# Tuning a minibinder against a Nocardia carboxylesterase

The starting design was an 83-residue minibinder that gripped a carboxylesterase family protein from Nocardia vermiculata with a strand, the loop after it and two helices. All structures and binding outcomes here are computed predictions, with no measurements behind them.

Target: MFPLVAYGTPLVPVEPSSAFAARQQSDIALLQGNTLDEHAEFTVAAFPEPITADRYSAILRTAFGDAADLVEQRYPVNAFTSPTAAASRVFSDRDWICGSWRSGRDHAERAPTYAYTFTDPTAPTPGGNPVPALLQPATVHGSETYFLFDFPDGPALTTAQGSLAEQLVGYWTRFIRTGNPNGDSAPTWPRLDASDLALSLEPDAIEPFNMRTTHHCDLWDR

Starting binder: GSDFFFDEEIIKSIVIALARRYFGKRITEEEAKEIVKEVEKKEKKENKKAKVVIVMNSFFGNSPPLYFIVITVFEYFLRKKKH

Predicted starting complex, target first:
Amino acid sequence: MFPLVAYGTPLVPVEPSSAFAARQQSDIALLQGNTLDEHAEFTVAAFPEPITADRYSAILRTAFGDAADLVEQRYPVNAFTSPTAAASRVFSDRDWICGSWRSGRDHAERAPTYAYTFTDPTAPTPGGNPVPALLQPATVHGSETYFLFDFPDGPALTTAQGSLAEQLVGYWTRFIRTGNPNGDSAPTWPRLDASDLALSLEPDAIEPFNMRTTHHCDLWDR
Amino acid sequence: GSDFFFDEEIIKSIVIALARRYFGKRITEEEAKEIVKEVEKKEKKENKKAKVVIVMNSFFGNSPPLYFIVITVFEYFLRKKKH
């Protein structure tokens, strides 16, 4: 999928509401999610040279105009390994995760909705290239791939990663069969609703979290 | 516009990876092709009546075909006798 066409616009499943509403049916349960650092590789592609702190402020001003000071306050460069990592997180939240949050909350008014953020900065990357040090720690675009799909030539997972993969298999299987990912004593995955709870999918640390506040979606909500 | 459909080779690769991940099965190319045919048949028949949707923004994009692939693989391997 090419979420780049969706800068500032959520990427919603094909025909999720228009086709189903026209035929009326029923409510369609939704499971959706992102990796923590969806935009990391696109940020490095857009800014091949390491971003300085002064340039970070200028990038925010160009992108967000009058809102730039507020964005910088919420993503202060000193909270990240580098200004490039800070920019990456800004655009991961703005261009990917908060669109998913908005579309998920809208869908949740009609049907069970479950959201996740996948977090494993040591996950094998889809291209096999290591995450650049200036971005680390980062859970880049596509990092959940080898947890959900065991391609014959795919990389091996560690023991902790394998355990998470087994939990993901359970969640996806139960969701596909029933519309509800919960069961089998797995950590509870709350429905997305006004409390904004989603599930953090991380090795050894599957737990609920507040999607809206964690990703600063008040800044990005339309 | 943008089209989120998978071509047959991508669907075949996903089918093989799912069989391995969820069922521990190393299926042949011919068996994978049979499952791909079932995915396409189910998608056409059930496209209007999808019961769940999975959207993994990081991997495949957000279309009903992914859940049809997963369901078809599950039905294929669970169709047999008891465990």

The binder's strand, Val53 to Met56, paired with the target's backbone from Ala29 to Gly33. Its first helix lay against the target loop from Phe149 to Pro152, while its third covered target Thr173 and Ile176. Each mutant was built on, and compared with, the best design so far: the baseline.

## 1. A17Q + N62V

Predicted affinity fell sharply with A17Q + N62V. Binder Ala17 had nestled against target Phe149, Asp150 and Phe151, whereas Asn62 only grazed the target. Glutamine may have been too bulky for the alanine's niche, but the mutant gave no reliable pose to check.

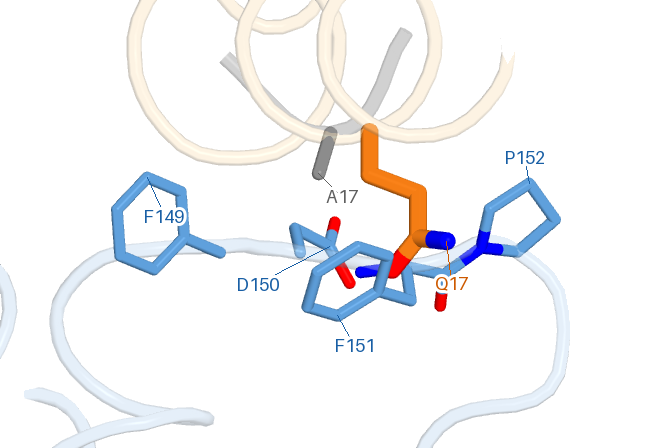
A17Q laid onto the baseline pose, with the old side chain gray, the new one orange and target Phe149 to Pro152 blue. Dashes in these pictures mark polar contacts in a single prediction; the text follows the consensus of the predictions, so the two can differ.

## 2. A17V + R20Q + I71V

A17V + R20Q + I71V was predicted to diminish binding greatly, and its placement was uncertain. Glutamine lacks the charge behind Arg20's salt bridge to target Asp150. The valines added bulk at position 17 and trimmed a side chain that had touched target Ile176, so all three were suspects.

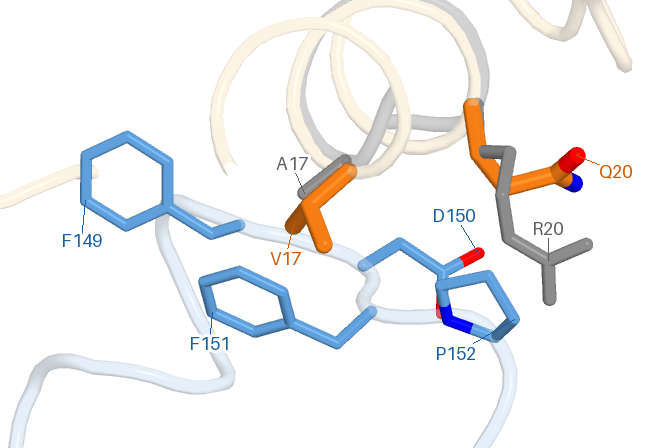
A17V and R20Q overlaid on the baseline pose beside target Phe149 to Pro152.

## 3. Y22I + K51Y

With Y22I + K51Y, predicted affinity dropped steeply. Binder Tyr22 had rested on target Val169, while Lys51 sat at the interface's fringe. Losing the tyrosine's reach is a plausible cause, though no dependable pose emerged.

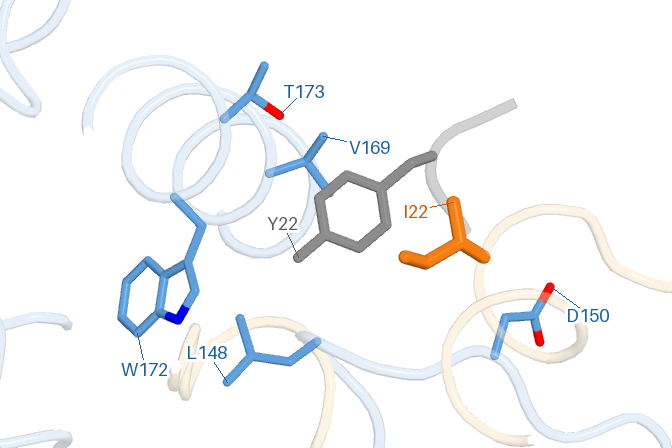
Y22I placed on the baseline pose near target Leu148, Val169 and Trp172.

## 4. S13H + Y22I + F60I

S13H + Y22I + F60I lowered predicted affinity. The binder shifted, with Ile22 scarcely reaching target Val169 and Ile60 meeting target Pro13 and His141, where Phe60 had lain against target Phe149. His13 stayed peripheral. Either lost aromatic ring could have mattered.

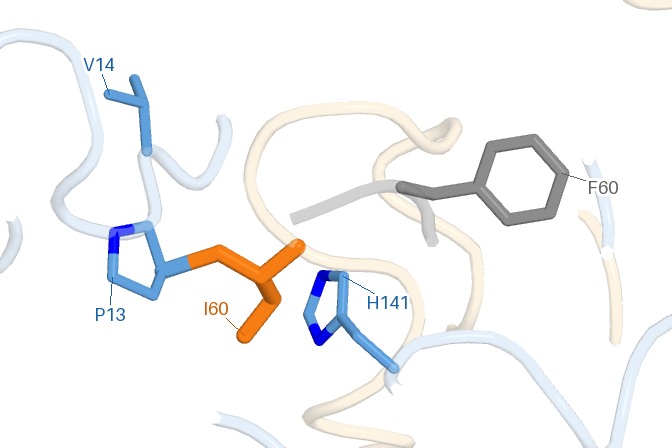
F60I near target Pro13, Val14 and His141, with the old binder laid onto the new pose.

## 5. V53I + V55N

V53I + V55N was predicted to boost binding and became the baseline. Both positions kept their backbone hydrogen bonds to the target. Isoleucine suits a strand as valine does but reaches further, and Ile53 added target Arg23 to its contacts with Ile28 and Leu30. Elsewhere, binder Tyr22 gained a hydrogen bond to target Leu148's backbone. Neither mutation was tested alone.

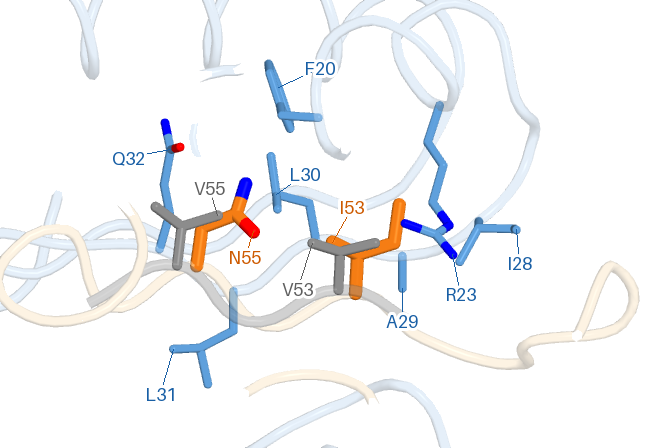
V53I and V55N alongside target Arg23 and Ile28 to Gln32.

## 6. R20P + F59L

Predicted affinity fell with R20P + F59L. Proline, which tends to disrupt helices, gave up the salt bridge to target Asp150, although binder Arg26 supplied one in the shifted pose. Phe59 had spanned target Gly142, Glu144, Thr145 and Phe149; the smaller leucine merely brushed Thr145.

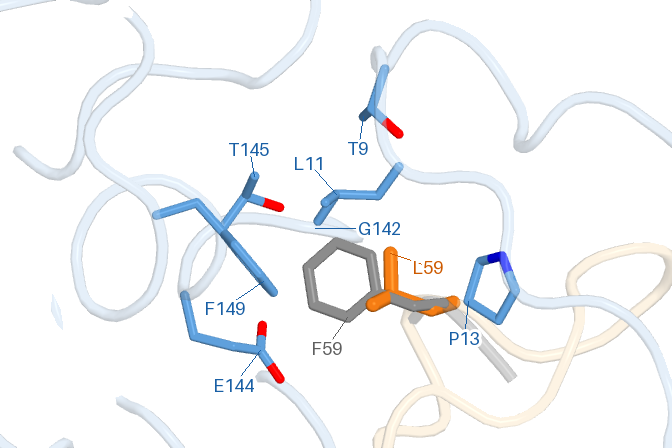
F59L among target Gly142, Glu144, Thr145 and Phe149.

## 7. R20H + N57H + S58Q

R20H + N57H + S58Q brought a large fall in predicted affinity. His20 hydrogen-bonded to target Asp150 but formed no salt bridge, and His57 lost the asparagine's bonds to target Asn34 and Ser100. The longer Gln58 traded target Glu38, His141 and Gly142 for Glu144 and Thr145. The binder moved, and its new bonds apparently could not compensate.

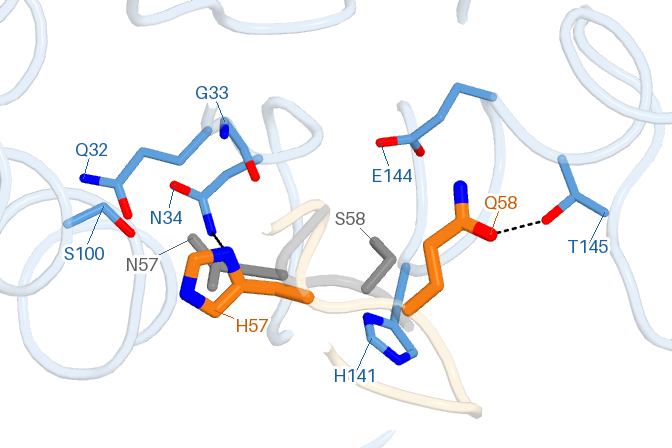
N57H and S58Q with target Asn34, Ser100, His141, Glu144 and Thr145.

## 8. L18F + V52A

L18F + V52A was predicted to diminish binding. Phe18 still touched target Phe149, and Ala52 target Phe175, but the pose changed and binder Tyr22 lost its bond to target Leu148. Resizing these hydrophobic side chains may have altered how the binder settled.

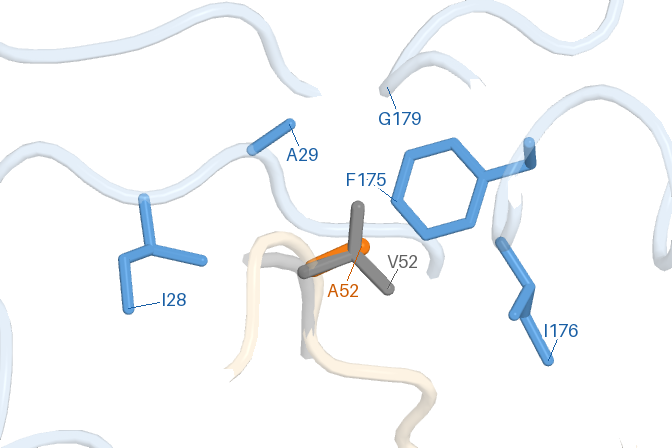
V52A near target Ile28, Phe175 and Ile176.

## 9. V52I + F60Y

Predicted affinity rose with V52I + F60Y, and both were carried forward. Ile52 reached target Ile176 as well as Phe175. Phe60 had by now settled on target Ser17, whereas tyrosine lay against target Val14 and Trp96. Binder Met56 also picked up target Tyr116 and Leu148, suggesting a snugger overall fit.

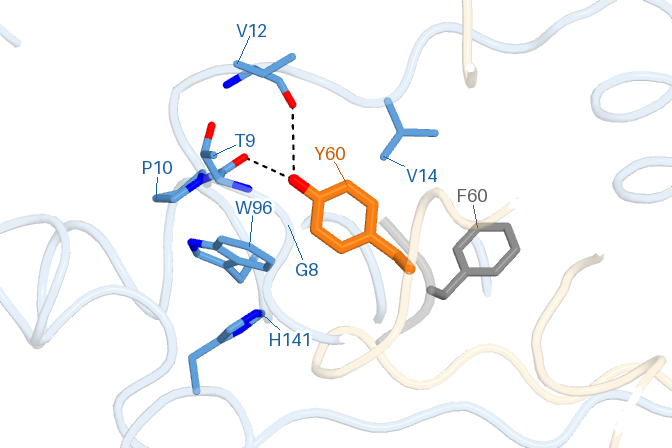
F60Y with target Val14, Trp96 and His141.

## 10. S13L + I54Y

For S13L + I54Y, predicted affinity declined. Leu13 gained packing against target Phe2 and Phe151. However, Ile54 had fitted among target Leu31, Phe175 and Ile176, and tyrosine kept only Leu31 as the binder shifted. Its long, polar-tipped ring probably suited that hydrophobic patch poorly.

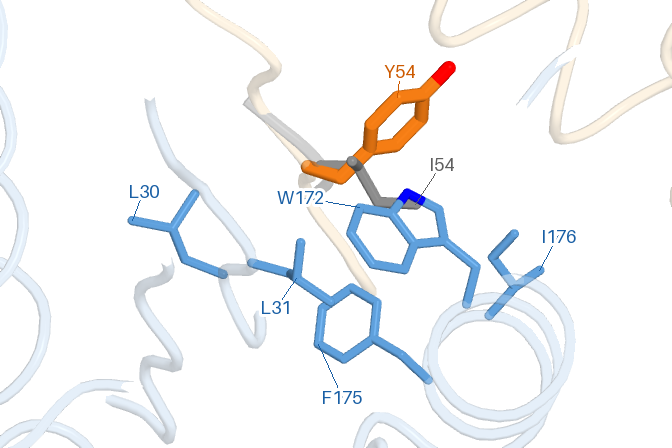
I54Y beside target Leu31, Phe175 and Ile176.

## 11. R20Y + A50M

R20Y + A50M sent predicted affinity far down. Tyr20 still leaned on target Asp150, but without the salt bridge, the hydrogen bond or the contact with target Pro152. Met50 made only glancing contact, so the missing arginine seems the likelier cause.

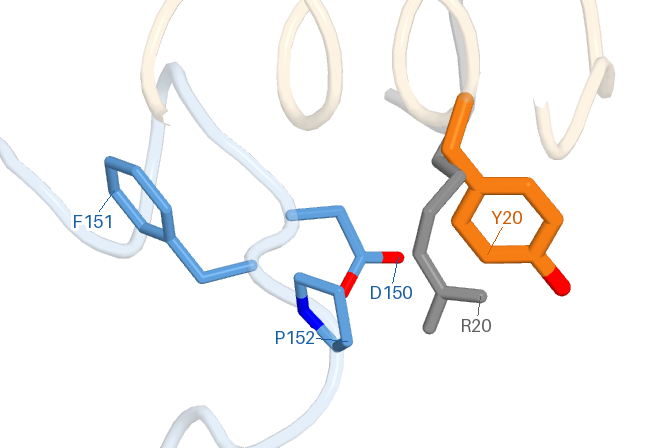
R20Y facing target Asp150, Phe151 and Pro152.

## 12. I14L + R21K

I14L + R21K was predicted to diminish binding severely. Arg21's forked tip had hydrogen-bonded to the backbones of target Tyr146 and Phe147, while lysine held only Phe147. Leu14 kept target Phe149 and added Phe151. The lost bond offers one explanation, but the leucine cannot be cleared.

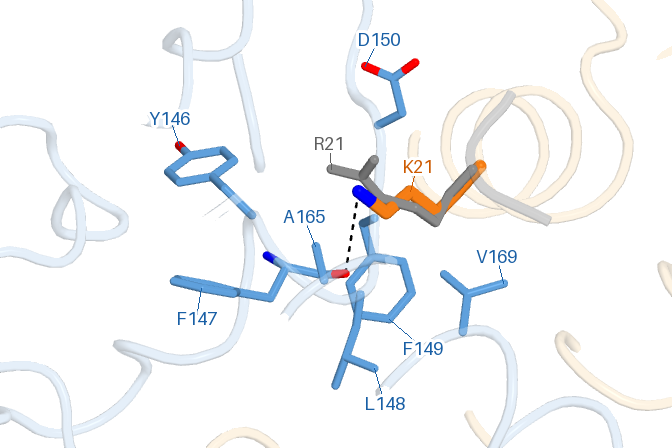
R21K against target Tyr146 to Asp150 and Val169.

## 13. A50P + N57Q + P64R

A50P + N57Q + P64R raised predicted affinity, giving a new baseline. Pro50 rested on target Phe20 and Ile28, and neighbouring binder Lys49 gained a salt bridge to target Asp27, perhaps because proline stiffened the loop. Gln57 kept its backbone bond to target Gly33 but lost the hydrogen bonds to Asn34 and Ser100. Arg64 found no lasting partner on the target. The credit belongs to the three together.

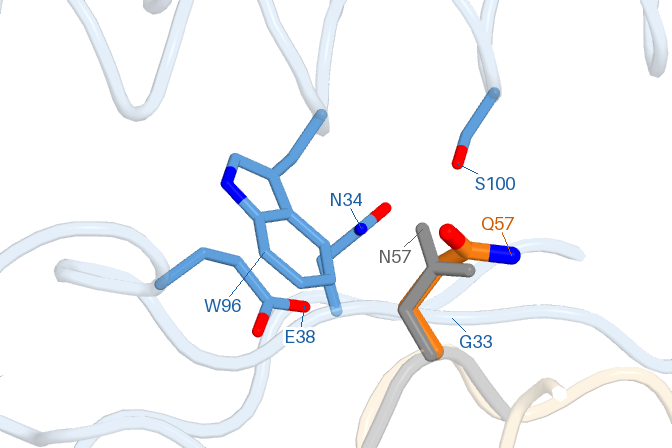
N57Q among target Gly33, Asn34, Trp96 and Ser100.

## 14. Y22K + N62D + I71V

Predicted affinity plunged with Y22K + N62D + I71V. In a shifted pose, Lys22 left the tyrosine's site at target Leu148 and Val169, pairing with target Asp184 but approaching the like-charged Arg174. Asp62 lost the asparagine's bonds to the backbone of target Pro3 and Leu4, plausibly because a carboxylate cannot donate hydrogen bonds. Val71 slipped out of contact.

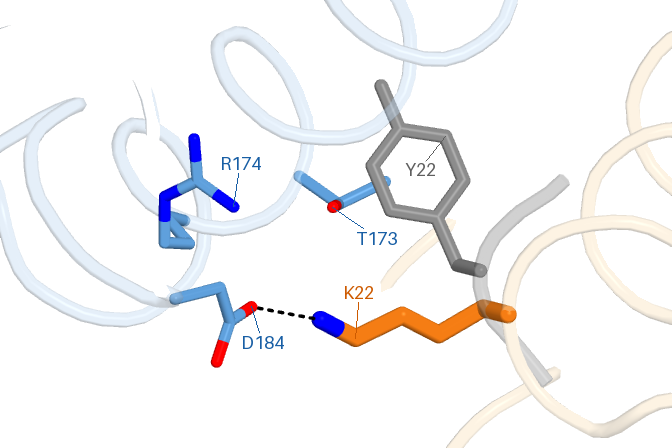
Y22K near target Thr173, Arg174 and Asp184, with the old binder laid onto the new pose.

## 15. I14L + K81L

I14L + K81L was predicted to diminish binding greatly. Leu14 again touched target Phe149 and Phe151, and position 81 had no persistent target contact before or after. The binder shifted and its Lys49 lost the salt bridge to target Asp27, but the mutated residues' own contacts do not explain so large a drop.

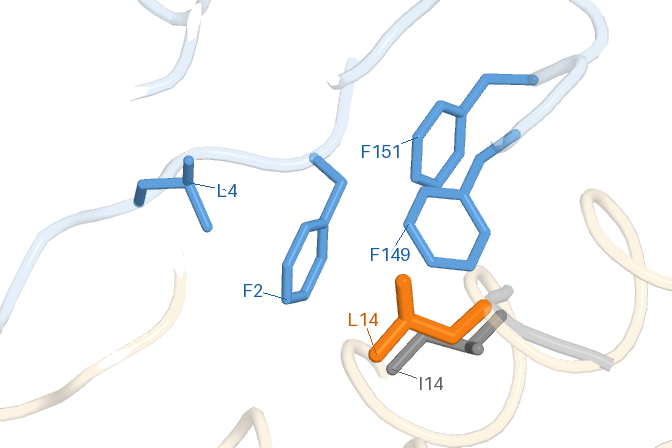
I14L with target Phe2, Leu4, Phe149 and Phe151.

## What this target wants

The best design was mutant 13, carrying A50P + V52I + V53I + V55N + N57Q + F60Y + P64R. Its interface was confidently modelled, and its predicted affinity stood far above the starting design's.

Final binder: GSDFFFDEEIIKSIVIALARRYFGKRITEEEAKEIVKEVEKKEKKENKKPKIIINMQSFYGNSRPLYFIVITVFEYFLRKKKH

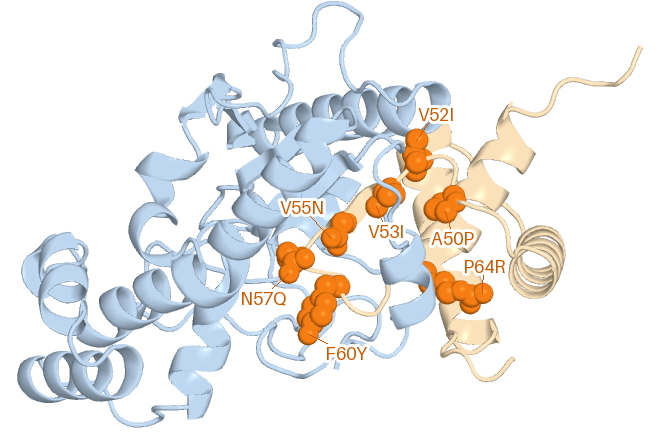
The final complex, with the target pale blue, the binder pale orange and side chains changed from the start as orange spheres.

The predictions favor a binder whose backbone at positions 53, 55 and 57 pairs with target Ala29 to Gly33, supported by medium-sized hydrophobic side chains: isoleucines at 52 to 54 and methionine at 56. In the flanking loops they favor Lys49 and Pro50, a small polar residue at 58, aromatics at 59 and 60, and a hydrogen-bond donor at 62. Every improvement included mutations in this stretch.

On the first helix, they favor the original chemistry: isoleucine at 14, a small residue at 17, Arg20 for target Asp150, Arg21 for the target's backbone, and Tyr22 over target Leu148 and Val169. Every mutant that altered this helix fared worse, even with conservative swaps. Since mutations always came in groups, the lessons for single positions are inferences, but the predictions argue against crowding positions 17 or 54, removing the charge at 20, or giving up the rings at 22 and 59.